Target, a CHRD domain-containing protein from Bacillaceae: MYNDYFYIAELTGSQESPPVRTYADGTTLFHVSRKGNEIRYRLAANNIKNMTQAHIQVGRRNINGPVVAFLSSEGASLGEQETILEGFLTSADLTGPLKDKSISDLVDLMNAGKAYVNIHSKTYPNGEIRGKITQH

Starting nanobody (numbered sequentially along the chain): EVQLVESGGGLVQPGGSLRLSCAASDYTSSIEYTGWYRQAPGKGREFVAAITRDGFTNYADSVKGRFTISRDNSKNTVYLQMNSLRAEDTAVYYCAAVILYYSPRMYWGQGTQVTVSS

Predicted starting complex, target first:
Amino acid sequence: MYNDYFYIAELTGSQESPPVRTYADGTTLFHVSRKGNEIRYRLAANNIKNMTQAHIQVGRRNINGPVVAFLSSEGASLGEQETILEGFLTSADLTGPLKDKSISDLVDLMNAGKAYVNIHSKTYPNGEIRGKITQH
Amino acid sequence: EVQLVESGGGLVQPGGSLRLSCAASDYTSSIEYTGWYRQAPGKGREFVAAITRDGFTNYADSVKGRFTISRDNSKNTVYLQMNSLRAEDTAVYYCAAVILYYSPRMYWGQGTQVTVSS
Repeated sequence: MYNDYFYIAELTGSQESPPVRTYADGTTLFHVSRKGNEIRYRLAANNIKNMTQAHIQVGRRNINGPVVAFLSSEGASLGEQETILEGFLTSADLTGPLKDKSISDLVDLMNAGKAYVNIHSKTYPNGEIRGKITQH
Repeated sequence: EVQLVESGGGLVQPGGSLRLSCAASDYTSSIEYTGWYRQAPGKGREFVAAITRDGFTNYADSVKGRFTISRDNSKNTVYLQMNSLRAEDTAVYYCAAVILYYSPRMYWGQGTQVTVSS
């Protein structure tokens, strides 16, 4: 990679499988570094009660798949009405099927439409809102 | 809520120039990403150019070297300077913004028509 690239996920309950009826929504902005070895993320969610985890997972539409990166650690939720999380991912942060792989392997999944952001809550431990990661 | 208003579209001959503006009504310090997108009749919406709050930019390959995105924070406005316009640039141009506070979503303008024709 020789350019900075941006990826966005817009998260809704209707994108969960099975769909979740919720007023929660969210957005994640990803900035893949020019060298393709680091991703900065900023994730925001609204109306999530008792958020537990935020992940990047593998799956196309209607497919639930394994976690490949954590966007939050346990206890990172900052409030009931609004949550903003930010951080960086490098190859060391990859897990599951991408353990010991590179950021470029994750970007390949994102470019193939096989990666999504999923936000979990106590009420919805398998996910409350979800969104496909798309290049912009 | 953020409101985005595009302007600057119009009819121009091939090789000409236009400058599009995307004015945001509020929350400029909270806008993390502003992008320009375009949609020709019968086609899907496609990415054109983007600028982040930190000043990083990216461009679609089809517009590199011809289009320049910039931001004037004092006017809450992002610009798309379009030079060397071609017929295939004809489309409705939309600006969009990612906001991460209070109502985290991607917000879209109503669009402005750009027509490149002899």

All structures and binding outcomes described here were predicted by computer, and none was measured.

## Variant 1

For the variant combining Y33→H, T57→V, Y101→H and Y102→L, predicted affinity declined relative to the starting nanobody, the initial template. In CDR1, H33 kept the tyrosine's packing against target F6, I8 and L29 and added H136, while CDR2 position 57 remained peripheral. In CDR3, H101 only grazed target I84, and L102 lacked the backbone hydrogen bonds of Y102 to target N46 and E82. Binder A50 also lost target F6. A looser CDR3 may have contributed, but no single substitution could be blamed.

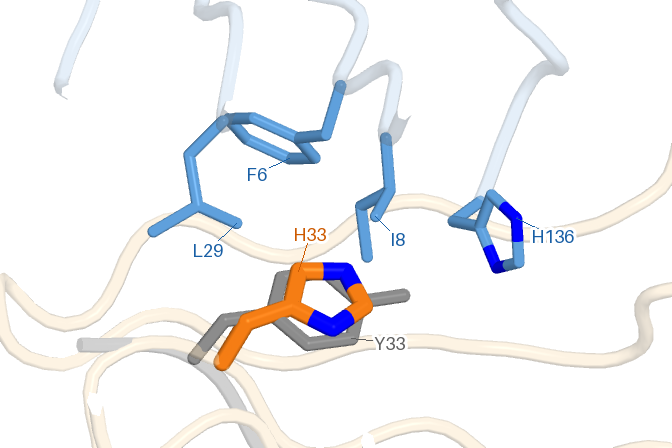
Y33→H beside target F6, I8, L29 and H136, with the old side chain in gray, the new in orange and target residues in blue. Dashes in these pictures mark polar contacts in a single prediction; the discussion ignores those that don't recur across predictions.

## Variant 2

The effect of N58→H, L100→A, Y101→S and P104→I was much weaker predicted binding. No reliable complex emerged. In the template, CDR2 residue N58 hydrogen-bonded to the backbone of target D4, while the three CDR3 residues packed against a surface including target T27, R42, A44 and I84. Shrinking two side chains and removing a rigid proline may have undermined this loop.

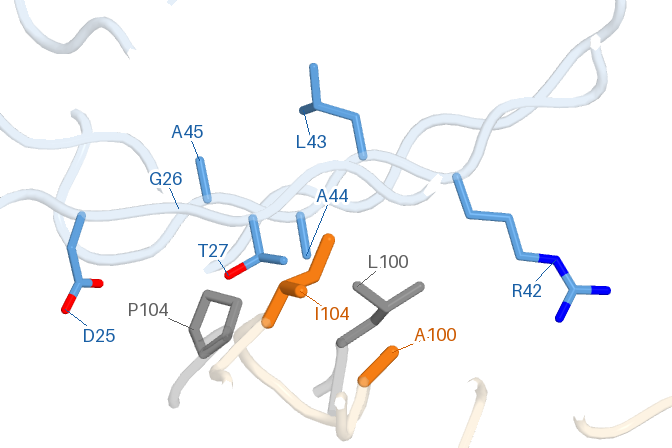
P104→I and L100→A laid onto the earlier pose, near target T27, R42 and A44.

## Variant 3

Applied to the template, T52→L was predicted to favor binding. In CDR2, threonine had packed only against target F6, whereas leucine also reached L29 and H31. The longer, nonpolar side chain probably covered this largely hydrophobic patch of strands more fully. This variant became the template.

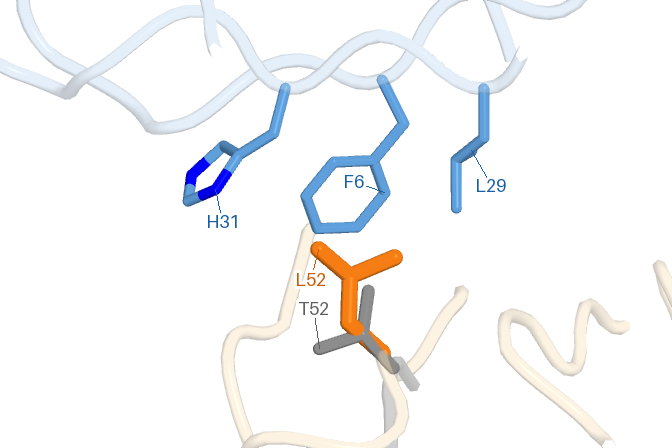
T52→L with target F6, L29 and H31.

## Variant 4

Introduced into the binder, R105→I gave a severely compromised predicted affinity. CDR3 residue R105 had formed a salt bridge with target D25 and a backbone hydrogen bond to T27, and the variant could not be placed with confidence. Isoleucine cannot pair with a carboxylate, and its branching near the backbone may also have disturbed the loop.

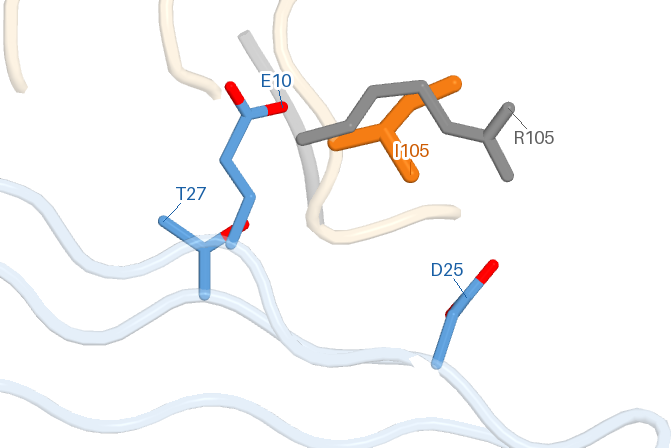
R105→I with target E10, D25 and T27.

## Variant 5

For the L100→A variant, computed affinity fell sharply. Leucine had packed against target T27, R42 and A44, whereas alanine merely brushed R42, A44 and I84. The backbone hydrogen bonds from binder P104 and R105 to target T27 also disappeared, suggesting that the leucine both filled space and held CDR3 against the strand.

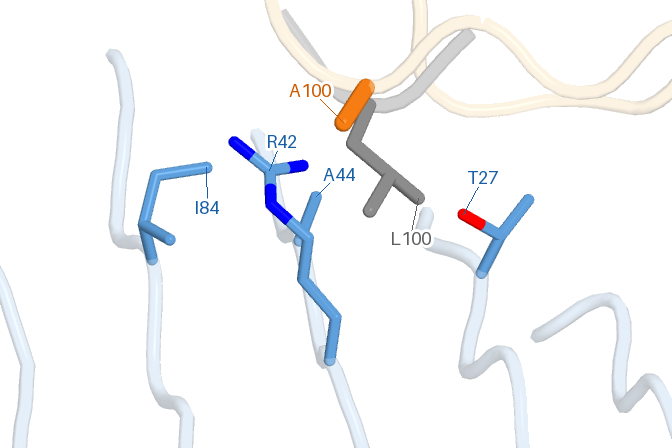
L100→A with target T27, R42, A44 and I84.

## Variant 6

With S103→Q, predicted binding became neither stronger nor weaker. Both side chains made only marginal contact with target N46, so this CDR3 position apparently contributed little. The template kept S103.

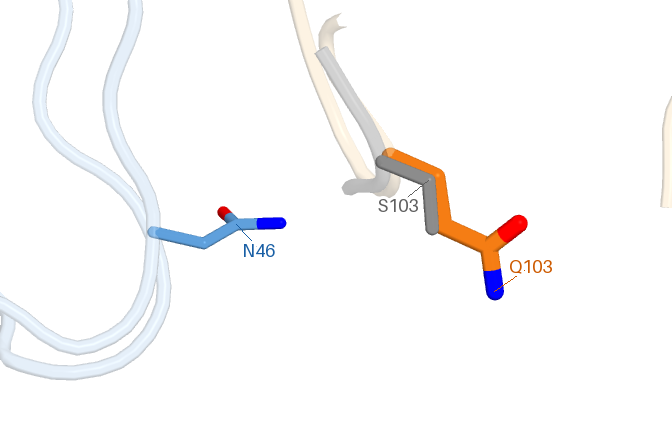
S103→Q beside target N46.

## Variant 7

Applied to the template, Y33→N with T57→V strongly disfavored predicted binding. No dependable pose was obtained. Y33 had lain against target F6, I8, L29 and H136, whereas T57 only skimmed D4 and F6. Placing a small polar amide on that hydrophobic surface was the likelier cause, although it was not tested alone.

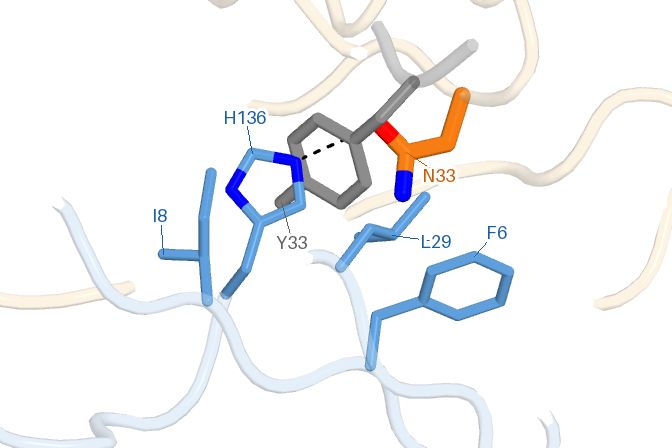
Y33→N with target F6, I8, L29 and H136.

## Variant 8

Introduced together, R53→K and Y101→R improved the predicted affinity. Neither residue at CDR2 position 53 made a persistent target contact. R101 retained the tyrosine's packing against target I84, extended it to L78 and E82, and formed a salt bridge with E82. Arginine's long aliphatic stem and charged tip suit such a mixed surface and plausibly explained the gain, though the substitutions were not separated. Both entered the template.

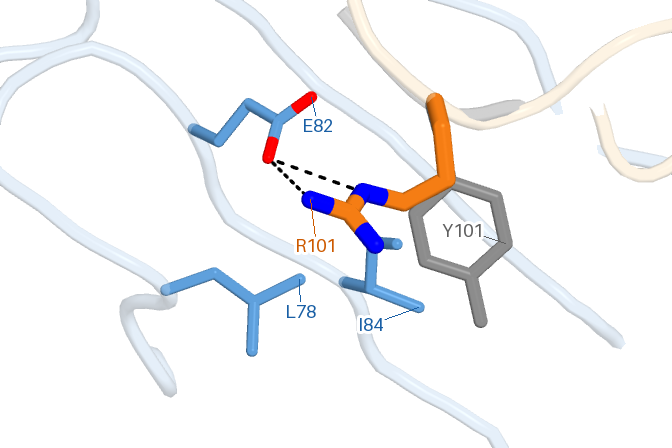
Y101→R with target L78, E82 and I84.

## Variant 9

For the variant with Y33→L and P104→L, modelled affinity declined steeply. The complex could not be confidently modelled. The variant gave up the aromatic ring over target F6, I8 and L29, along with a proline that had packed against target A44 and N46 and hydrogen-bonded through its backbone to T27. Leucine preserved hydrophobicity at both sites, so shape or rigidity may have mattered at one or both.

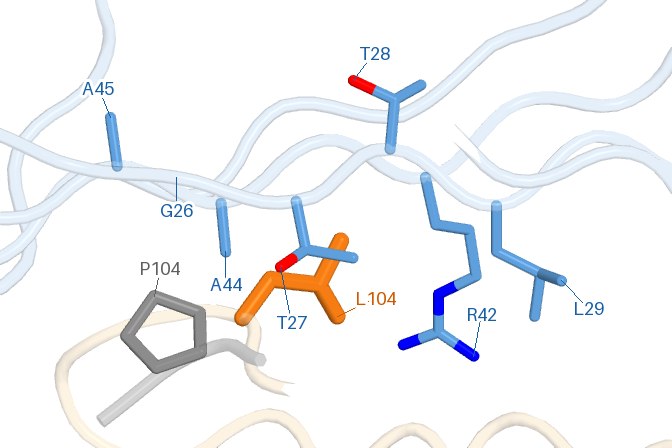
P104→L laid onto the earlier pose, near target G26, T27, A44 and A45.

## Variant 10

The effect of Y102→E and R105→Q was weaker predicted binding. E102 kept the backbone hydrogen bonds to target N46 and E82, and Q105 kept the one to T27. However, the salt bridge with target D25 was gone, and binder R101 lost target L78. Removing a positive charge and adding a negative one probably suited the acidic D25 and E82 poorly.

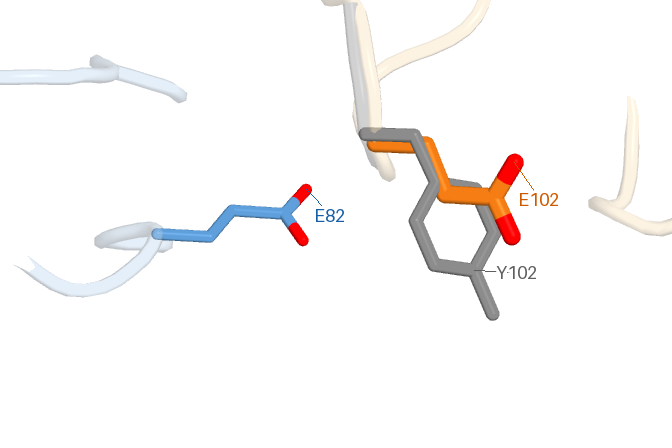
Y102→E beside target E82.

## Variant 11

Applied to the template, E32→I, Y33→N, L52→Q and R105→N were predicted to disfavor binding heavily. The nanobody adopted a different pose, without the salt bridges from E32 to target R42 and from R105 to target D25. I32 now met target H31, N33 retained only F6, Q52 shifted to D4 and Y5, and N105 hydrogen-bonded to R42. These new contacts apparently did not compensate for the lost charge pairs and hydrophobic packing.

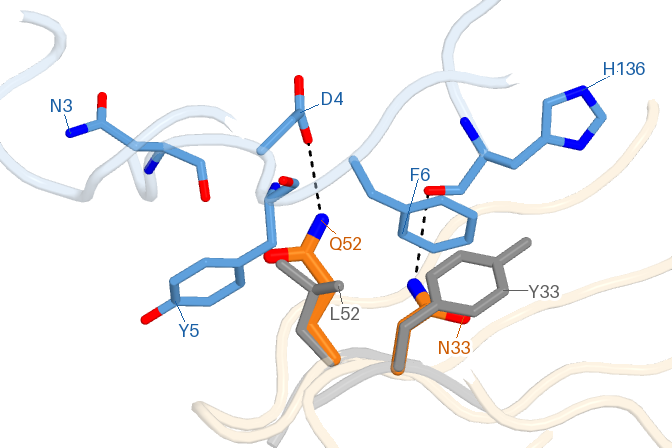
L52→Q and Y33→N with the old binder laid onto the new pose, near target D4, Y5, F6 and H136.

## Variant 12

Introduced into the binder, Y33→F left the expected affinity essentially conserved. Phenylalanine packed against the same target residues, F6, I8, L29 and H136, suggesting that the hydroxyl was dispensable. Elsewhere, binder M106 gained packing on target E10 and binder R101 lost L78. The template kept Y33.

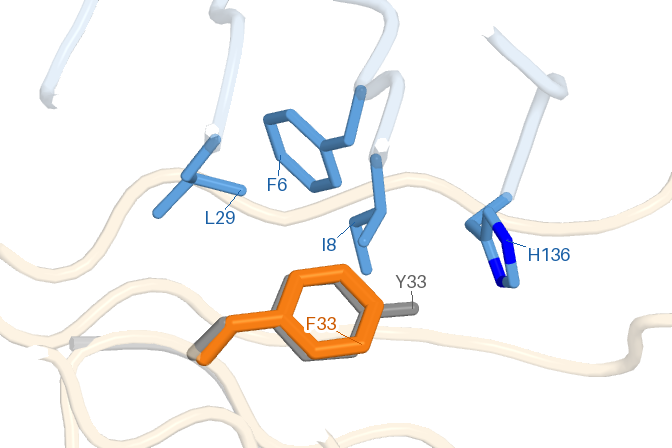
Y33→F with target F6, I8, L29 and H136.

## Variant 13

For the variant with Y33→L, N58→V, R101→K and S103→A, predicted affinity dropped substantially. No trustworthy pose was found. The substitutions affected the ring on the target's hydrophobic patch, the asparagine against target D4 and F6, the arginine paired with target E82, and a peripheral serine. The result fitted a need for a ring at position 33 without proving it.

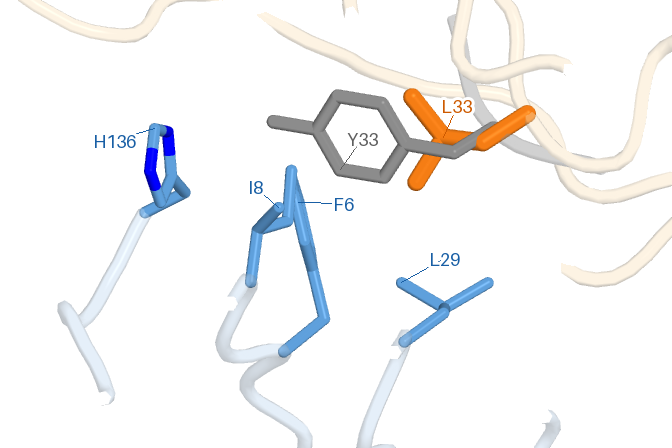
Y33→L with target F6, I8, L29 and H136.

## Variant 14

The effect of E32→D, F56→M, Y102→Q and R105→T was far weaker modelled binding. D32 preserved the salt bridge with target R42, and in CDR2, M56 kept target F6 and H31 but not D4. Q102 lost the backbone hydrogen bond to target E82, and T105 contacted T27 without pairing with D25. Binder V98 moved from target I8 to T27, R101 lost packing on target L78 and E82, and K53 approached the like-charged target R42. A disturbed CDR3 was one plausible cause.

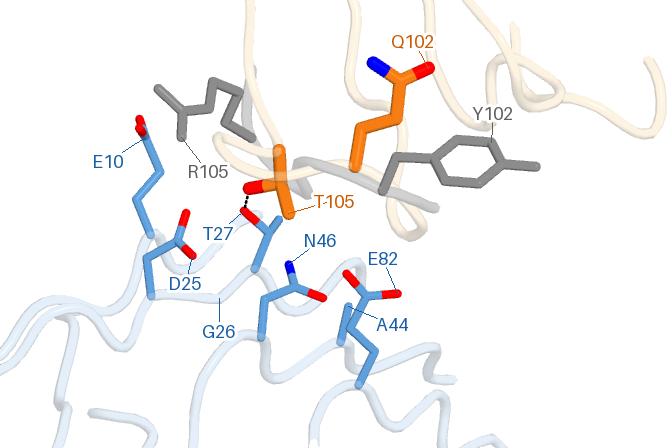
R105→T and Y102→Q near target D25, T27, N46 and E82.

## Variant 15

Applied to the template, L100→I with R105→Y markedly disfavored computed binding. I100 kept target R42 and A44 but lost T27, and Y105 made only glancing contacts, with neither the D25 salt bridge nor the T27 hydrogen bond. Binder R101 lost packing on target E82 and I84, and Y102 lost its bond to E82. The damage thus seemed to spread along CDR3.

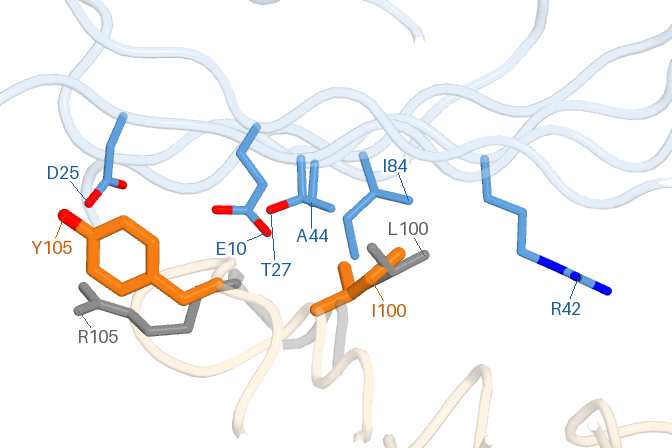
L100→I and R105→Y near target D25, T27, R42 and A44.

## Variant 16

Introduced into the binder, L52→F greatly compromised the predicted affinity. Phenylalanine kept target F6 and L29 but lost H31. Although binder P104 gained target G26, Y33 lost target I8 and A50 lost F6. The ring was probably too bulky or rigid for a site that leucine filled well, and so displaced its neighbors.

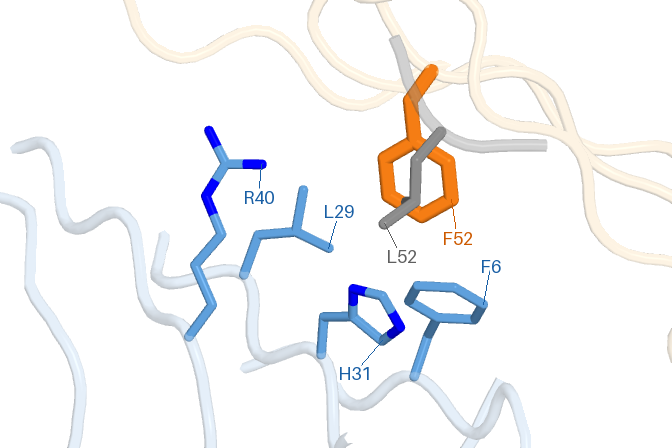
L52→F with target F6, L29, H31 and R40.

## Variant 17

For the variant with D54→E, F56→A, I99→V and M106→L, predicted affinity improved. In CDR2, the longer E54 formed salt bridges with target R40 and R42, where aspartate had reached only R40. A56 kept target F6 but gave up D4 and H31. In CDR3, position 99 remained out of steady contact, and L100 lost target T27. L106 packed against target I8 and E10, without methionine's H136 contact or backbone hydrogen bond to E10. The added charge pair may have outweighed these losses, but its effect was not isolated. All four substitutions were retained.

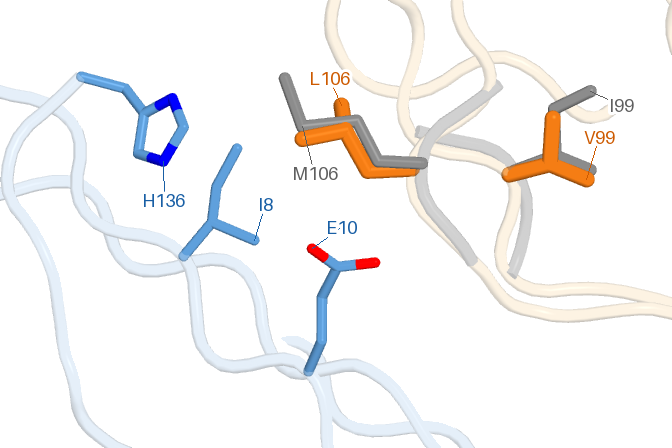
M106→L and I99→V, with target I8, E10 and H136.

## Final design and target preferences

Variant 17 was the best design overall, with much stronger predicted binding than the starting nanobody. It carried T52→L, R53→K, D54→E, F56→A, I99→V, Y101→R and M106→L.

Final sequence: EVQLVESGGGLVQPGGSLRLSCAASDYTSSIEYTGWYRQAPGKGREFVAAILKEGATNYADSVKGRFTISRDNSKNTVYLQMNSLRAEDTAVYYCAAVVLRYSPRLYWGQGTQVTVSS

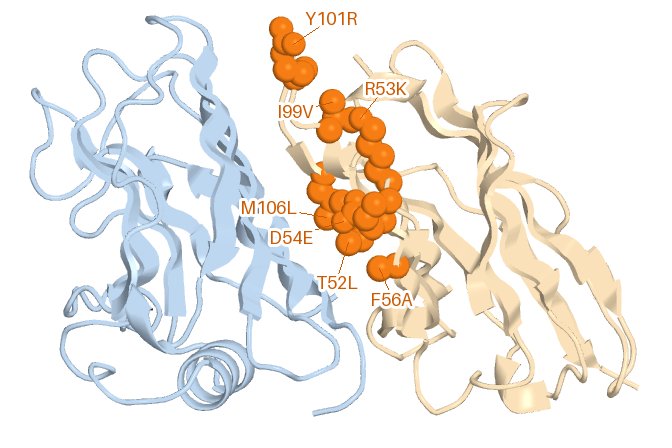
The final complex, with the target in pale blue, the binder in pale orange and side chains that differ from the start as orange spheres.

The predictions favored well-fitted hydrophobic cover of target F6, I8 and L29, with tyrosine or phenylalanine at binder position 33 and leucine at 52. Around this patch they favored complementary charges: binder E32 and E54 facing target R40 and R42, binder R101 facing target E82, and binder R105 facing target D25. The best designs also kept L100 against target R42 and A44, backbone hydrogen bonds from Y102 and P104 to the target strands, and framework Y37 and F47 against target H136. Binder positions 56 and 103 appeared more tolerant.

The clearest changes to avoid, each predicted to be very costly alone, were phenylalanine at binder position 52, alanine at 100 and isoleucine at 105. Every other replacement of R105, every replacement of P104 and every residue tried at 33 besides tyrosine and phenylalanine also accompanied weaker predicted binding, though only in combination with other substitutions.